# Side-chain substitutions in an antibody Fv against a GIY-YIG nuclease superfamily protein

The starting design is a 233-residue antibody Fv that sets loops from both chains against a GIY-YIG nuclease superfamily protein from unclassified Bacteroidota. All structures and outcomes here are computed predictions, not experimental measurements.

Target: MFFTYALYSDTFDIVYSGQTDNLQKRINEHNGLGEFKTWACRYKPWRLLYVEEFSTRKDAMAREDQFKSGQGRKFLRSLI

Starting design: VH: QVQLLQGGAGLLKPSETLSLTCAVYGGSLSSYIWSWIRQPPGKGLEWIGEIFRRDHTFYNPSLESRISISVDTSKNQVFLRVRFVTAADTAVYFCSGTNIEKLDQLYFAIWGQGTMVTVSS VL: DIVMTQSPLSLPVTPGEPASISCRSSQSLLYDGGKNYLVWYLQKPGQAPHLLIYLASKRASGVPGRFSGSGSGTDFTLKISRVEVEDVGVYYCMQFLGEPPTFGQGTKLEIK

Structure prediction before any mutation:
């Protein structure tokens, strides 16, 4: 099972979208609660804004590309 | 198209404060993460730090005690200050921008032309 | 910090010949199994760096088709299919997955 997700940083007013096969682990990593620190830790805390599930990584990646488009970004920000 | 125009002092004595400006044209300061990157003569690139909006700064730990990055929204300008300079701070200093909507793709996408800073002996 | 290591550090080439530059990271830049958080820049003489390749393999706008990026995980390659005189400069890889972002040492491409 693969997830296309969007996170929101209330502190910085940033929407971030990605895809993963382990949603909670990814959210924890971006919030600095894991061993590995990603670039996103500079803009924590992040909360889950939106998520969709897919049976294949290919479909999840295609949806992520849509979220990063102008219309996709507008849609995600409407959910804040 | 967003463009960056750099200014500021080029020749300093040891212990002085380096002050550089980066004027932003064709875009809003709030849409980008603004970074400073330096390059000593004949050497590679070193990230100095960045600022997002008015006061969200992150600095390279090796320089953190001496670095200040700030913005002036009324002038649409970004500033770098480096206190207590030495010859080791001689470098070309670049400002750079990362669009917040593309920060997971296009990091350091736009660059100023650079400002040569020389710290004399 | 994630260490980025480039080879060769100096690359003399004859115009019209191919060129290949290697970049290795101290840990995998592949995140979520599908994306490599690696960028290639070119710094032409006297200029600021400019973006060539993002996400390891995607050409930035306006970058000629002779430039291509490949690789995944810890090993990445920038290729120029036929070097032109305008391609001289220093090529840098940069990772932005881990904090802080870090650059390779640079590969100076020169006309022989």
């Amino acid at each position: 099972m693969f997830f296309t997700y969007a996170l929101y940083s209330d502190t910085f007013d940033i929407v971030y979208s990605g895809q993963t096969d382990n949603l909670q682990k990814r959210i924890n990593e971006h919030n600095g609660l894991g061993e590995f620190k990603t670039w996103a830790c500079r803009y924590k805390p992040w909360r889950l804004l939106y998520v969709e599930e897919f049976s294949t990584r290919k479909d999840a990646m295609a949806r992520e590309d849509q979220f990063k488009s102008g219309q996709g970004r507008k849609f995600l920000r409407s959910l804040i | 198209q967003v463009q960056l125009l750099q200014g500021g002092a080029g020749l300093l004595k040891p212990s002085e404060t380096l002050s550089l400006t980066c004027a932003v044209y064709g875009g809003s300061l709030s849409s980008y993460i603004w970074s400073w990157i330096r390059q000593p003569p004949g050497k590679g690139l070193e990230w100095i730090g960045e600022i997002f909006r008015r006061d969200h700064t992150f600095y390279n730990p090796s320089l953190e005690s001496r670095i200040s990055i700030s913005v002036d929204t009324s002038k649409n300008q970004v500033f770098l200050r480096v206190r207590f300079v030495t010859a080791a701070d001689t470098a070309v200093y670049f400002c750079s921008g990362t669009n917040i909507e593309k920060l997971d793709q296009l990091y350091f996408a736009i660059w100023g032309q650079g400002t040569m800073v020389t710290v004399s002996s | 910090d994630i260490v980025m290591t480039q080879s060769p550090l100096s690359l003399p080439v004859t115009p019209g010949e191919p060129a290949s530059i290697s970049c290795r990271s101290s840990q995998s830049l592949l995140y979520d199994g599908g994306k490599n958080y690696l960028v290639w820049y070119l710094q032409k003489p006297g200029q600021a760096p400019h973006l060539l390749i993002y996400l390891a393999s995607k050409r930035a706008s306006g970058v000629p088709g002779r430039f291509s990026g490949s690789g995944s995980g810890t090993d990445f390659t920038l290729k120029i299919s036929r070097v032109e005189v305008e391609d001289v400069g220093v090529y840098y890889c940069m990772q932005f997955l881990g904090e802080p972002p870090t650059f390779g040492q640079g590969t100076k491409l020169e006309i022989k």

Binder residues carry H: (heavy) or L: (light) and are numbered sequentially along each chain; target residues have no prefix.

In CDR-H2, H:Phe52, H:His56 and H:Phe58 cover a patch formed by Phe12, Ile14, Arg42 and Tyr43, while H:Glu50 pairs with Arg42. CDR-H3 rests against Trp39 and forms salt bridges to Lys68 and Arg73. CDR-L3 lies along Phe36 and Trp39, and CDR-L1 reaches from Arg26 to Glu64. This design is the first lead.

## 1. Mutant at H:103, L:27 and L:34

Once H:leucine 103, L:glutamine 27 and L:glycine 34 are all changed to isoleucine, predicted affinity is essentially unchanged. H:Ile103 keeps Trp39 and adds Tyr43, while L:Ile27 and L:Ile34 settle against Phe36 and Met61, previously only grazed. The extra hydrophobic contact brings no evident benefit, and the starting design is retained.

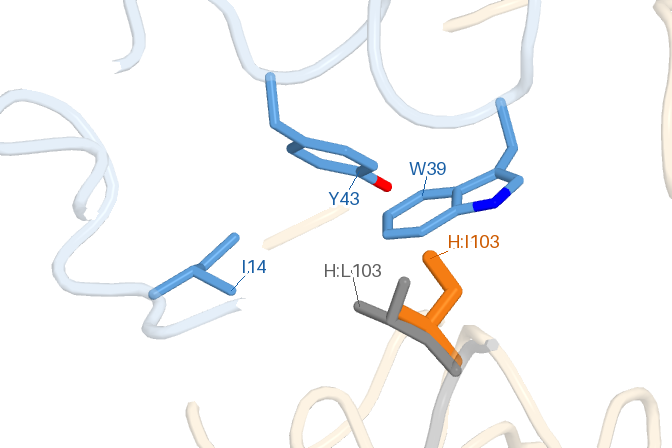
H:leucine 103 to isoleucine beside Ile14, Trp39 and Tyr43, with the old side chain gray, the new orange and target residues blue. Dashes in these pictures mark polar contacts in a single prediction; the discussion ignores those that don't recur across predictions.

## 2. Mutant at H:100, L:31 and L:35

It would seem that H:isoleucine 100 to glutamate, L:tyrosine 31 to leucine and L:lysine 35 to tyrosine leave predicted affinity higher. L:Lys35 pairs with Glu64 but sits near the like-charged Lys68; tyrosine instead lies against Met61 and Glu64 and hydrogen-bonds to Asp65. A neutral ring may suit this helix of mixed charge, though its contribution is not isolated. L:Leu31 keeps only Arg26 from the tyrosine's broad footprint, and H:100 stays peripheral. All three substitutions enter the current lead.

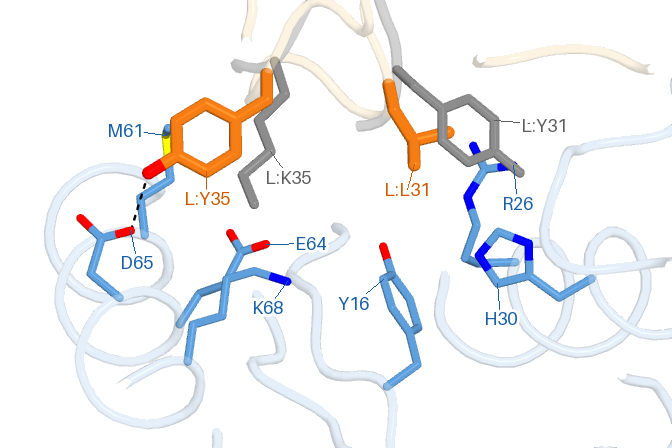
L:tyrosine 31 to leucine and L:lysine 35 to tyrosine, with Arg26, Met61, Glu64, Asp65 and Lys68.

## 3. Mutant at H:105, L:32 and L:97

With H:glutamine 105 to valine, L:aspartate 32 to tryptophan and L:leucine 97 to tyrosine, modelled affinity sinks below that of the current lead. L:Trp32 reaches Lys25 and Glu29 but gives up the aspartate's salt bridge to Arg26 and hydrogen bonds to Gln19, Thr20 and Arg57. That loss plausibly outweighs the new contacts of H:Val105 with Lys68 and L:Tyr97 with Thr38.

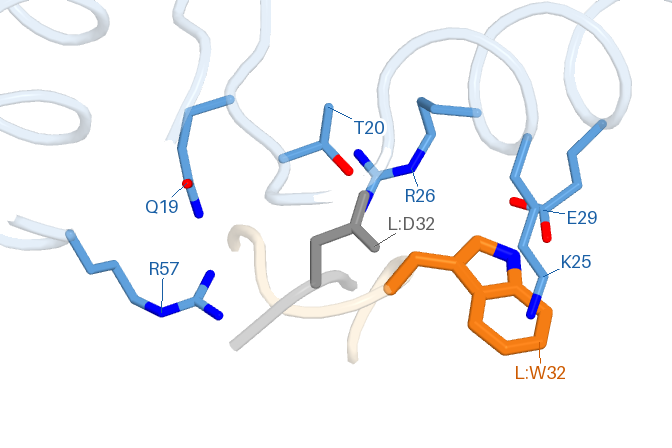
L:aspartate 32 to tryptophan among Gln19, Thr20, Lys25, Arg26, Glu29 and Arg57.

## 4. Mutant at L:33, L:35 and L:96

Against the target, the mutant combining L:glycine 33 to asparagine, L:tyrosine 35 to lysine and L:phenylalanine 96 to histidine is predicted to perform far worse than the current lead. Lysine regains the Glu64 salt bridge but abandons Met61 and Asp65 and again approaches Lys68, probably a poor exchange. L:Asn33 takes over the backbone hydrogen bond to Gln19 from L:Asp32, while L:96 still only brushes Trp39.

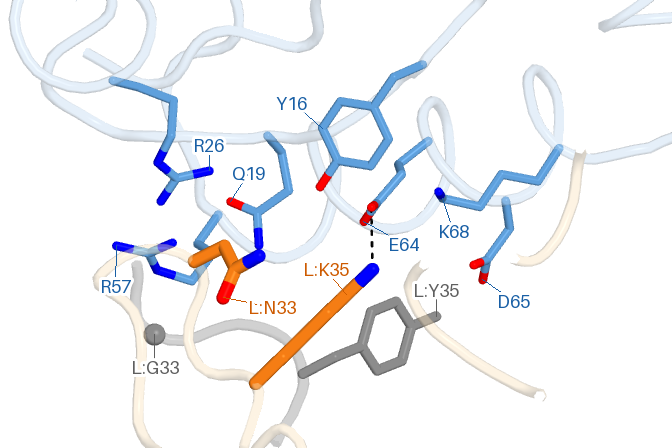
L:tyrosine 35 to lysine and L:glycine 33 to asparagine, with Gln19, Glu64, Asp65 and Lys68.

## 5. Mutant at H:103, L:32 and L:37

Computationally, the binder carrying H:leucine 103 to isoleucine, L:aspartate 32 to tyrosine and L:tyrosine 37 to proline binds much less favorably than the current lead. L:Tyr32 leans on Arg26 and Glu29 without the aspartate's polar bonds. Proline removes L:Tyr37's hydrogen bond to Tyr16 and its contact with Trp39, and may distort the loop. H:Ile103 trades Ile14 for Tyr43.

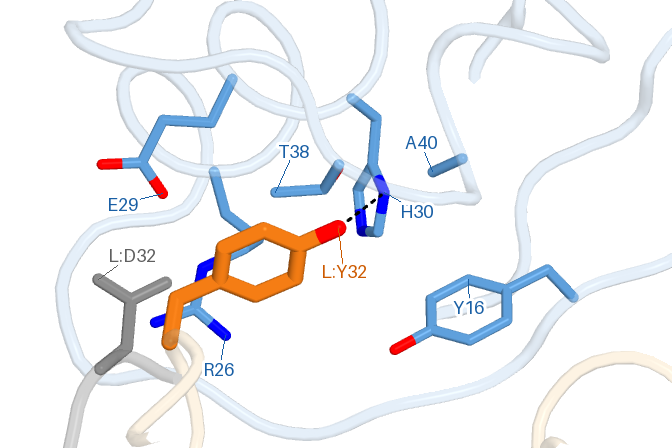
L:aspartate 32 to tyrosine near Arg26 and Glu29, with the old binder superposed on the new pose.

## 6. Mutant at H:52, H:58 and L:35

Following H:phenylalanine 52 to serine, H:phenylalanine 58 to tryptophan and L:tyrosine 35 to phenylalanine, the target is expected to be bound less well than by the current lead. H:Ser52 keeps Phe12 but no longer reaches Ile14 or Tyr43, and H:Trp58 finds no new partner. Lacking the hydroxyl, L:Phe35 loses the Asp65 hydrogen bond, and it also leaves Met61. The losses at either H:52 or L:35 could explain the decline.

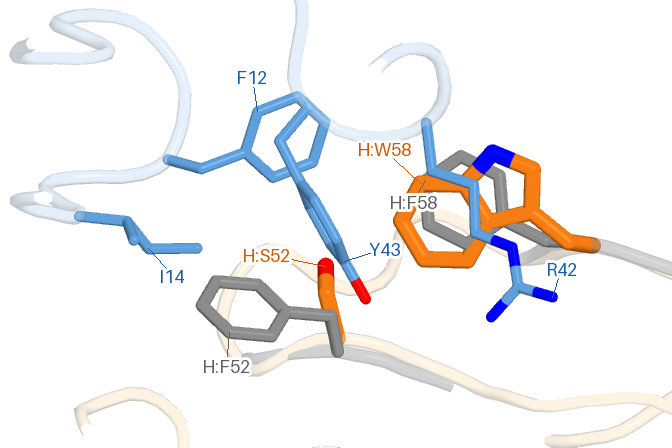
H:phenylalanine 58 to tryptophan and H:phenylalanine 52 to serine, with Phe12, Ile14, Arg42 and Tyr43.

## 7. Mutant at H:56, L:32 and L:96

Once H:histidine 56 to tryptophan, L:aspartate 32 to threonine and L:phenylalanine 96 to leucine are in the sequence, predicted affinity is much lower. Threonine forms alternative hydrogen bonds, including one to Glu29, but has no charge to pair with Arg26, a likely cost. H:Trp56 stays on Phe12, and L:Leu96 engages Trp39 as L:Tyr37 releases it.

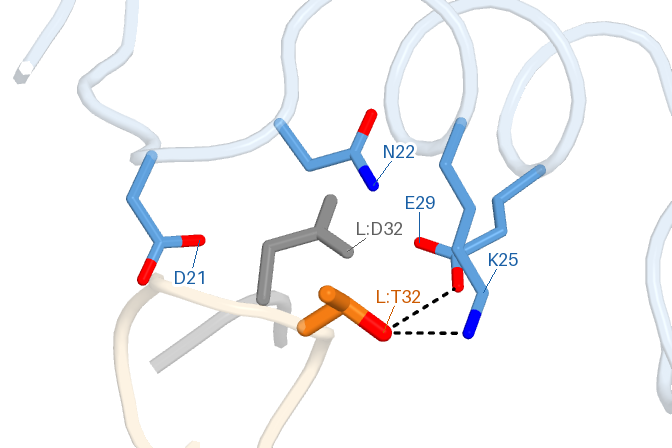
L:aspartate 32 to threonine near Asp21, Lys25 and Glu29, with the old binder superposed on the new pose.

## 8. Mutant at H:102, H:105 and L:96

It would seem that H:lysine 102 to leucine, H:glutamine 105 to tryptophan and L:phenylalanine 96 to histidine leave computed affinity higher. Where glutamine merely grazes Lys68, H:Trp105 spreads across Glu64, Asp65 and Lys68, on the helix that L:Tyr35 already occupies. This broad ring is the likeliest contributor, although removing a positive charge near Lys68 and Arg73 may also help. L:His96 remains marginal, and L:Tyr37 loses its bond to Tyr16. The mutant becomes the current lead.

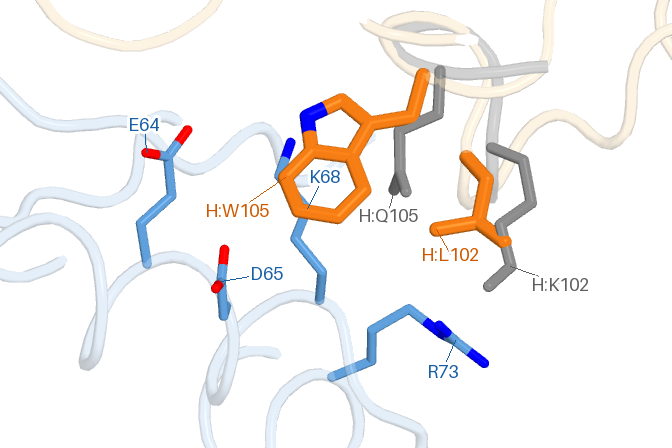
H:glutamine 105 to tryptophan and H:lysine 102 to leucine, with Glu64, Asp65, Lys68 and Arg73.

## 9. Mutant at H:56, L:97 and L:98

With H:histidine 56 to leucine, L:leucine 97 to alanine and L:glycine 98 to alanine, modelled affinity falls far below that of the current lead. L:Ala97 loses both Phe36 and the main-chain hydrogen bond to Trp39, suggesting a loosened CDR-L3; L:Ala98 adds little contact. H:Leu56 gains Tyr43, but H:Glu50 loses its hydrogen bond there and H:Phe52 leaves Phe12.

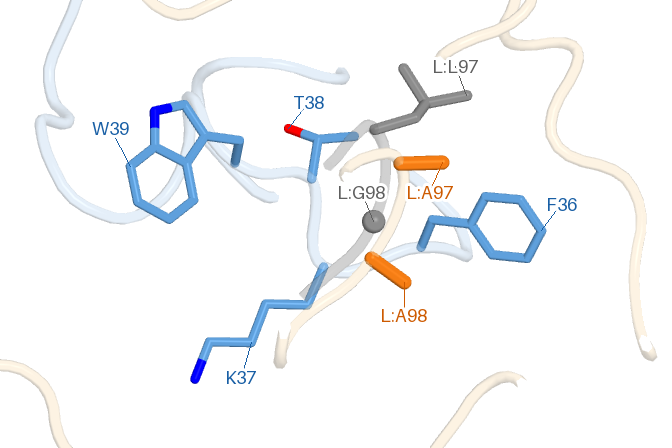
L:leucine 97 to alanine and L:glycine 98 to alanine along Phe36, Lys37, Thr38 and Trp39.

## 10. Mutant at H:100, H:102 and H:105

Against the target, the mutant combining H:glutamate 100 to asparagine, H:leucine 102 to serine and H:tryptophan 105 to aspartate is predicted to perform worse than the current lead. Aspartate keeps none of the tryptophan's contacts, perhaps because it is short and shares the charge of Glu64 and Asp65. H:Ser102 hydrogen-bonds to Arg73, but H:Glu101 loses its salt bridge there. H:Asn100 has no lasting partner.

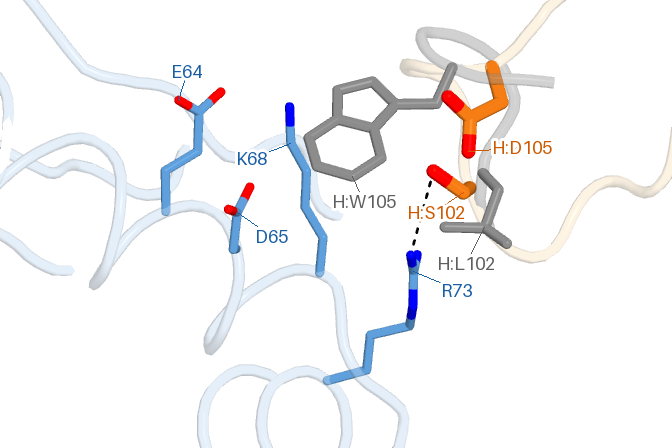
H:tryptophan 105 to aspartate and H:leucine 102 to serine, with Glu64, Asp65, Lys68 and Arg73.

## 11. Mutant at H:52, H:105 and L:97

Computationally, the binder carrying H:phenylalanine 52 to serine, H:tryptophan 105 to tyrosine and L:leucine 97 to alanine binds far less favorably than the current lead. H:Tyr105 retains Lys68 and hydrogen-bonds to Asp65, but H:Ser52 nearly vacates the Phe12 patch. L:Ala97 keeps its main-chain bond this time yet again loses Phe36. Thinner hydrophobic contact at separate sites probably accounts for the drop.

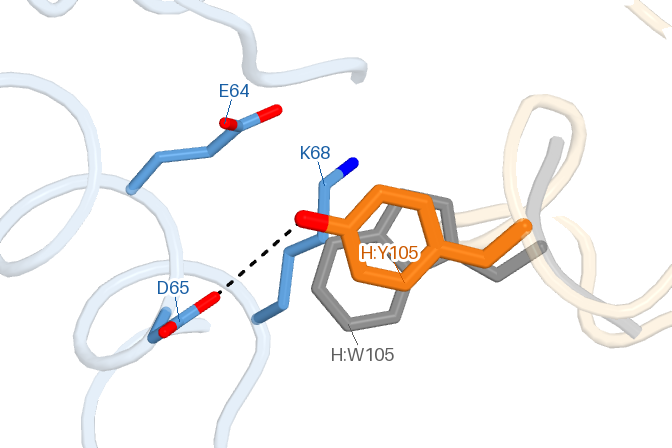
H:tryptophan 105 to tyrosine beside Glu64, Asp65 and Lys68.

## 12. Mutant at H:53, L:32 and L:97

Following H:arginine 53 to serine, L:aspartate 32 to tryptophan and L:leucine 97 to isoleucine, the target is expected to be bound much more weakly than by the current lead. H:Ser53 loses the hydrogen bond to the Phe12 backbone, and L:Ile97 touches Trp39 without the main-chain bond. L:Trp32 exchanges the aspartate's polar network for contact with Arg26, His30 and Thr38. Nonpolar contact apparently cannot replace these directional bonds.

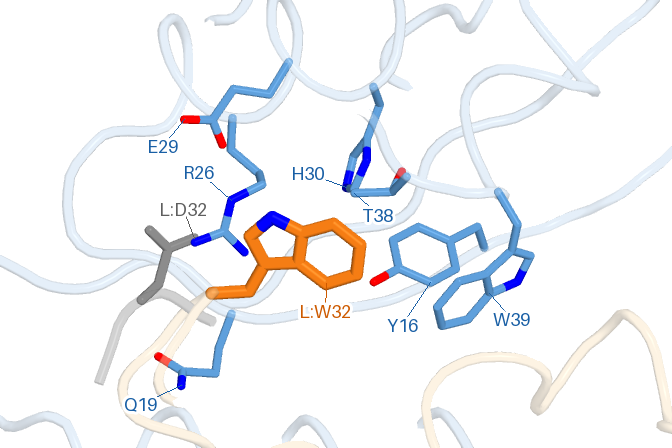
L:aspartate 32 to tryptophan among Gln19, Arg26, His30 and Thr38.

## 13. Mutant at H:53, L:35 and L:97

Once H:arginine 53 to histidine, L:tyrosine 35 to glutamate and L:leucine 97 to tryptophan are in the sequence, predicted affinity is sharply lower. L:Glu35 replaces the ring's contacts with a negative charge beside Glu64, which is presumably repulsive. H:His53 drops the bond to Phe12, whereas L:Trp97 preserves the leucine's interactions and seems less implicated.

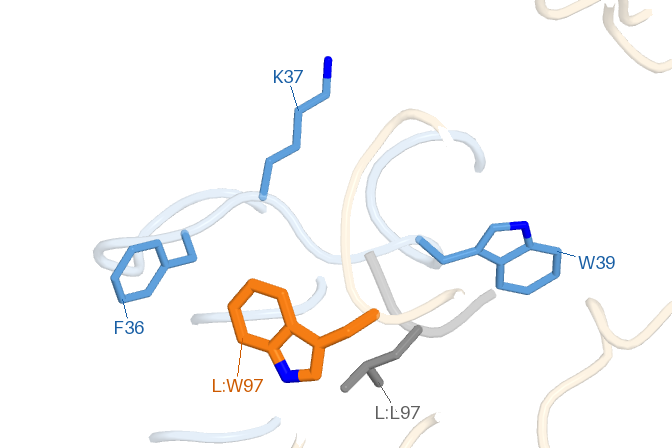
L:leucine 97 to tryptophan beside Phe36, Lys37 and Trp39.

## 14. Mutant at H:104, L:35 and L:99

It would seem that H:aspartate 104 to leucine, L:tyrosine 35 to asparagine and L:glutamate 99 to tyrosine leave computed affinity lower. H:Leu104 forfeits Tyr16, Trp39 and the Lys68 salt bridge. L:Tyr99 still meets Arg42, but without charge pairing or the main-chain bond to Lys37, and L:Asn35 scarcely reaches its helix. Any of these losses may contribute.

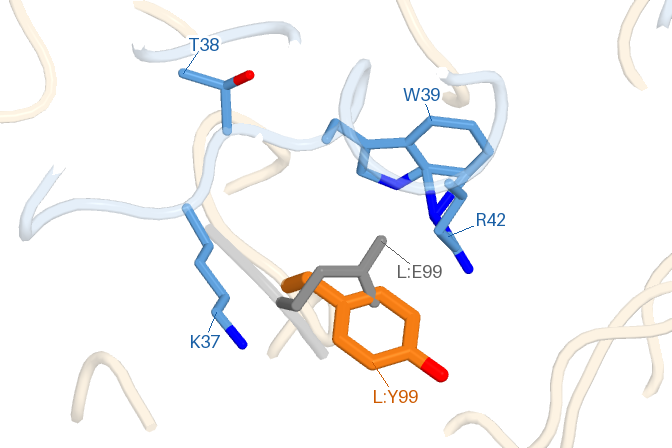
L:glutamate 99 to tyrosine with Lys37, Thr38, Trp39 and Arg42.

## 15. Mutant at H:50, L:33 and L:37

With H:glutamate 50 to methionine, L:glycine 33 to serine and L:tyrosine 37 to phenylalanine, modelled affinity sinks far below that of the current lead. Methionine makes neither the Arg42 salt bridge nor the Tyr43 hydrogen bond, and H:Tyr107 also releases Arg42. Since L:Ser33 stays peripheral and L:Phe37 gains Trp39, the poorly partnered arginine is the likeliest cause.

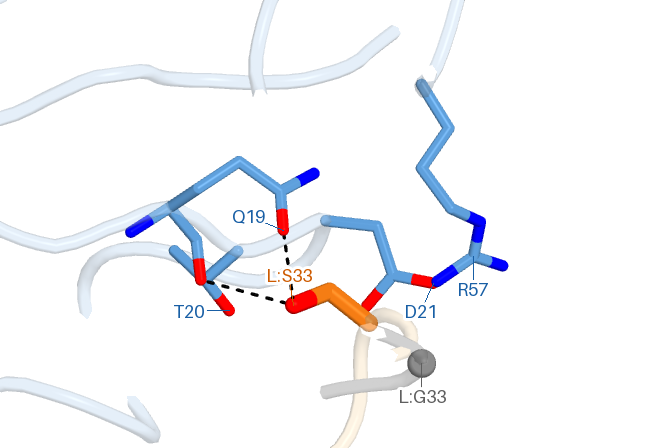
L:glycine 33 to serine near Gln19, Thr20, Asp21 and Arg57.

## The final design and what the target favors

The best design overall is mutant 8, predicted to bind far better than the start, with moderate confidence in its interface. It carries H:Glu100, L:Leu31 and L:Tyr35 from mutant 2, together with H:Leu102, H:Trp105 and L:His96.

Final design: VH: QVQLLQGGAGLLKPSETLSLTCAVYGGSLSSYIWSWIRQPPGKGLEWIGEIFRRDHTFYNPSLESRISISVDTSKNQVFLRVRFVTAADTAVYFCSGTNEELLDWLYFAIWGQGTMVTVSS VL: DIVMTQSPLSLPVTPGEPASISCRSSQSLLLDGGYNYLVWYLQKPGQAPHLLIYLASKRASGVPGRFSGSGSGTDFTLKISRVEVEDVGVYYCMQHLGEPPTFGQGTKLEIK

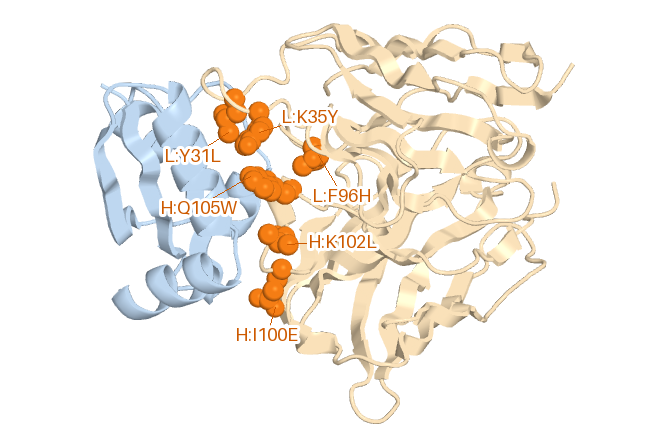
The final complex, with the target pale blue, the binder pale orange and side chains that differ from the start as orange spheres.

Because substitutions always come in groups, preferences at single positions are inferences. The predictions favor large, neutral aromatic side chains on the helix spanning Met61 to Lys68: tyrosine at L:35 and tryptophan at H:105. They favor acids facing the target's basic residues, with L:Asp32 at Arg26, H:Glu50 and L:Glu99 at Arg42, and H:Asp104 at Lys68. They also favor hydrophobic bulk at H:Phe52 and L:Leu97, along with hydrogen bonds to the target backbone from H:Arg53 and L:Leu97.

They disfavor either charge at L:35, an acid at H:105, small side chains at H:52 or L:97, and trading an established salt bridge for bulk, most consistently at L:32.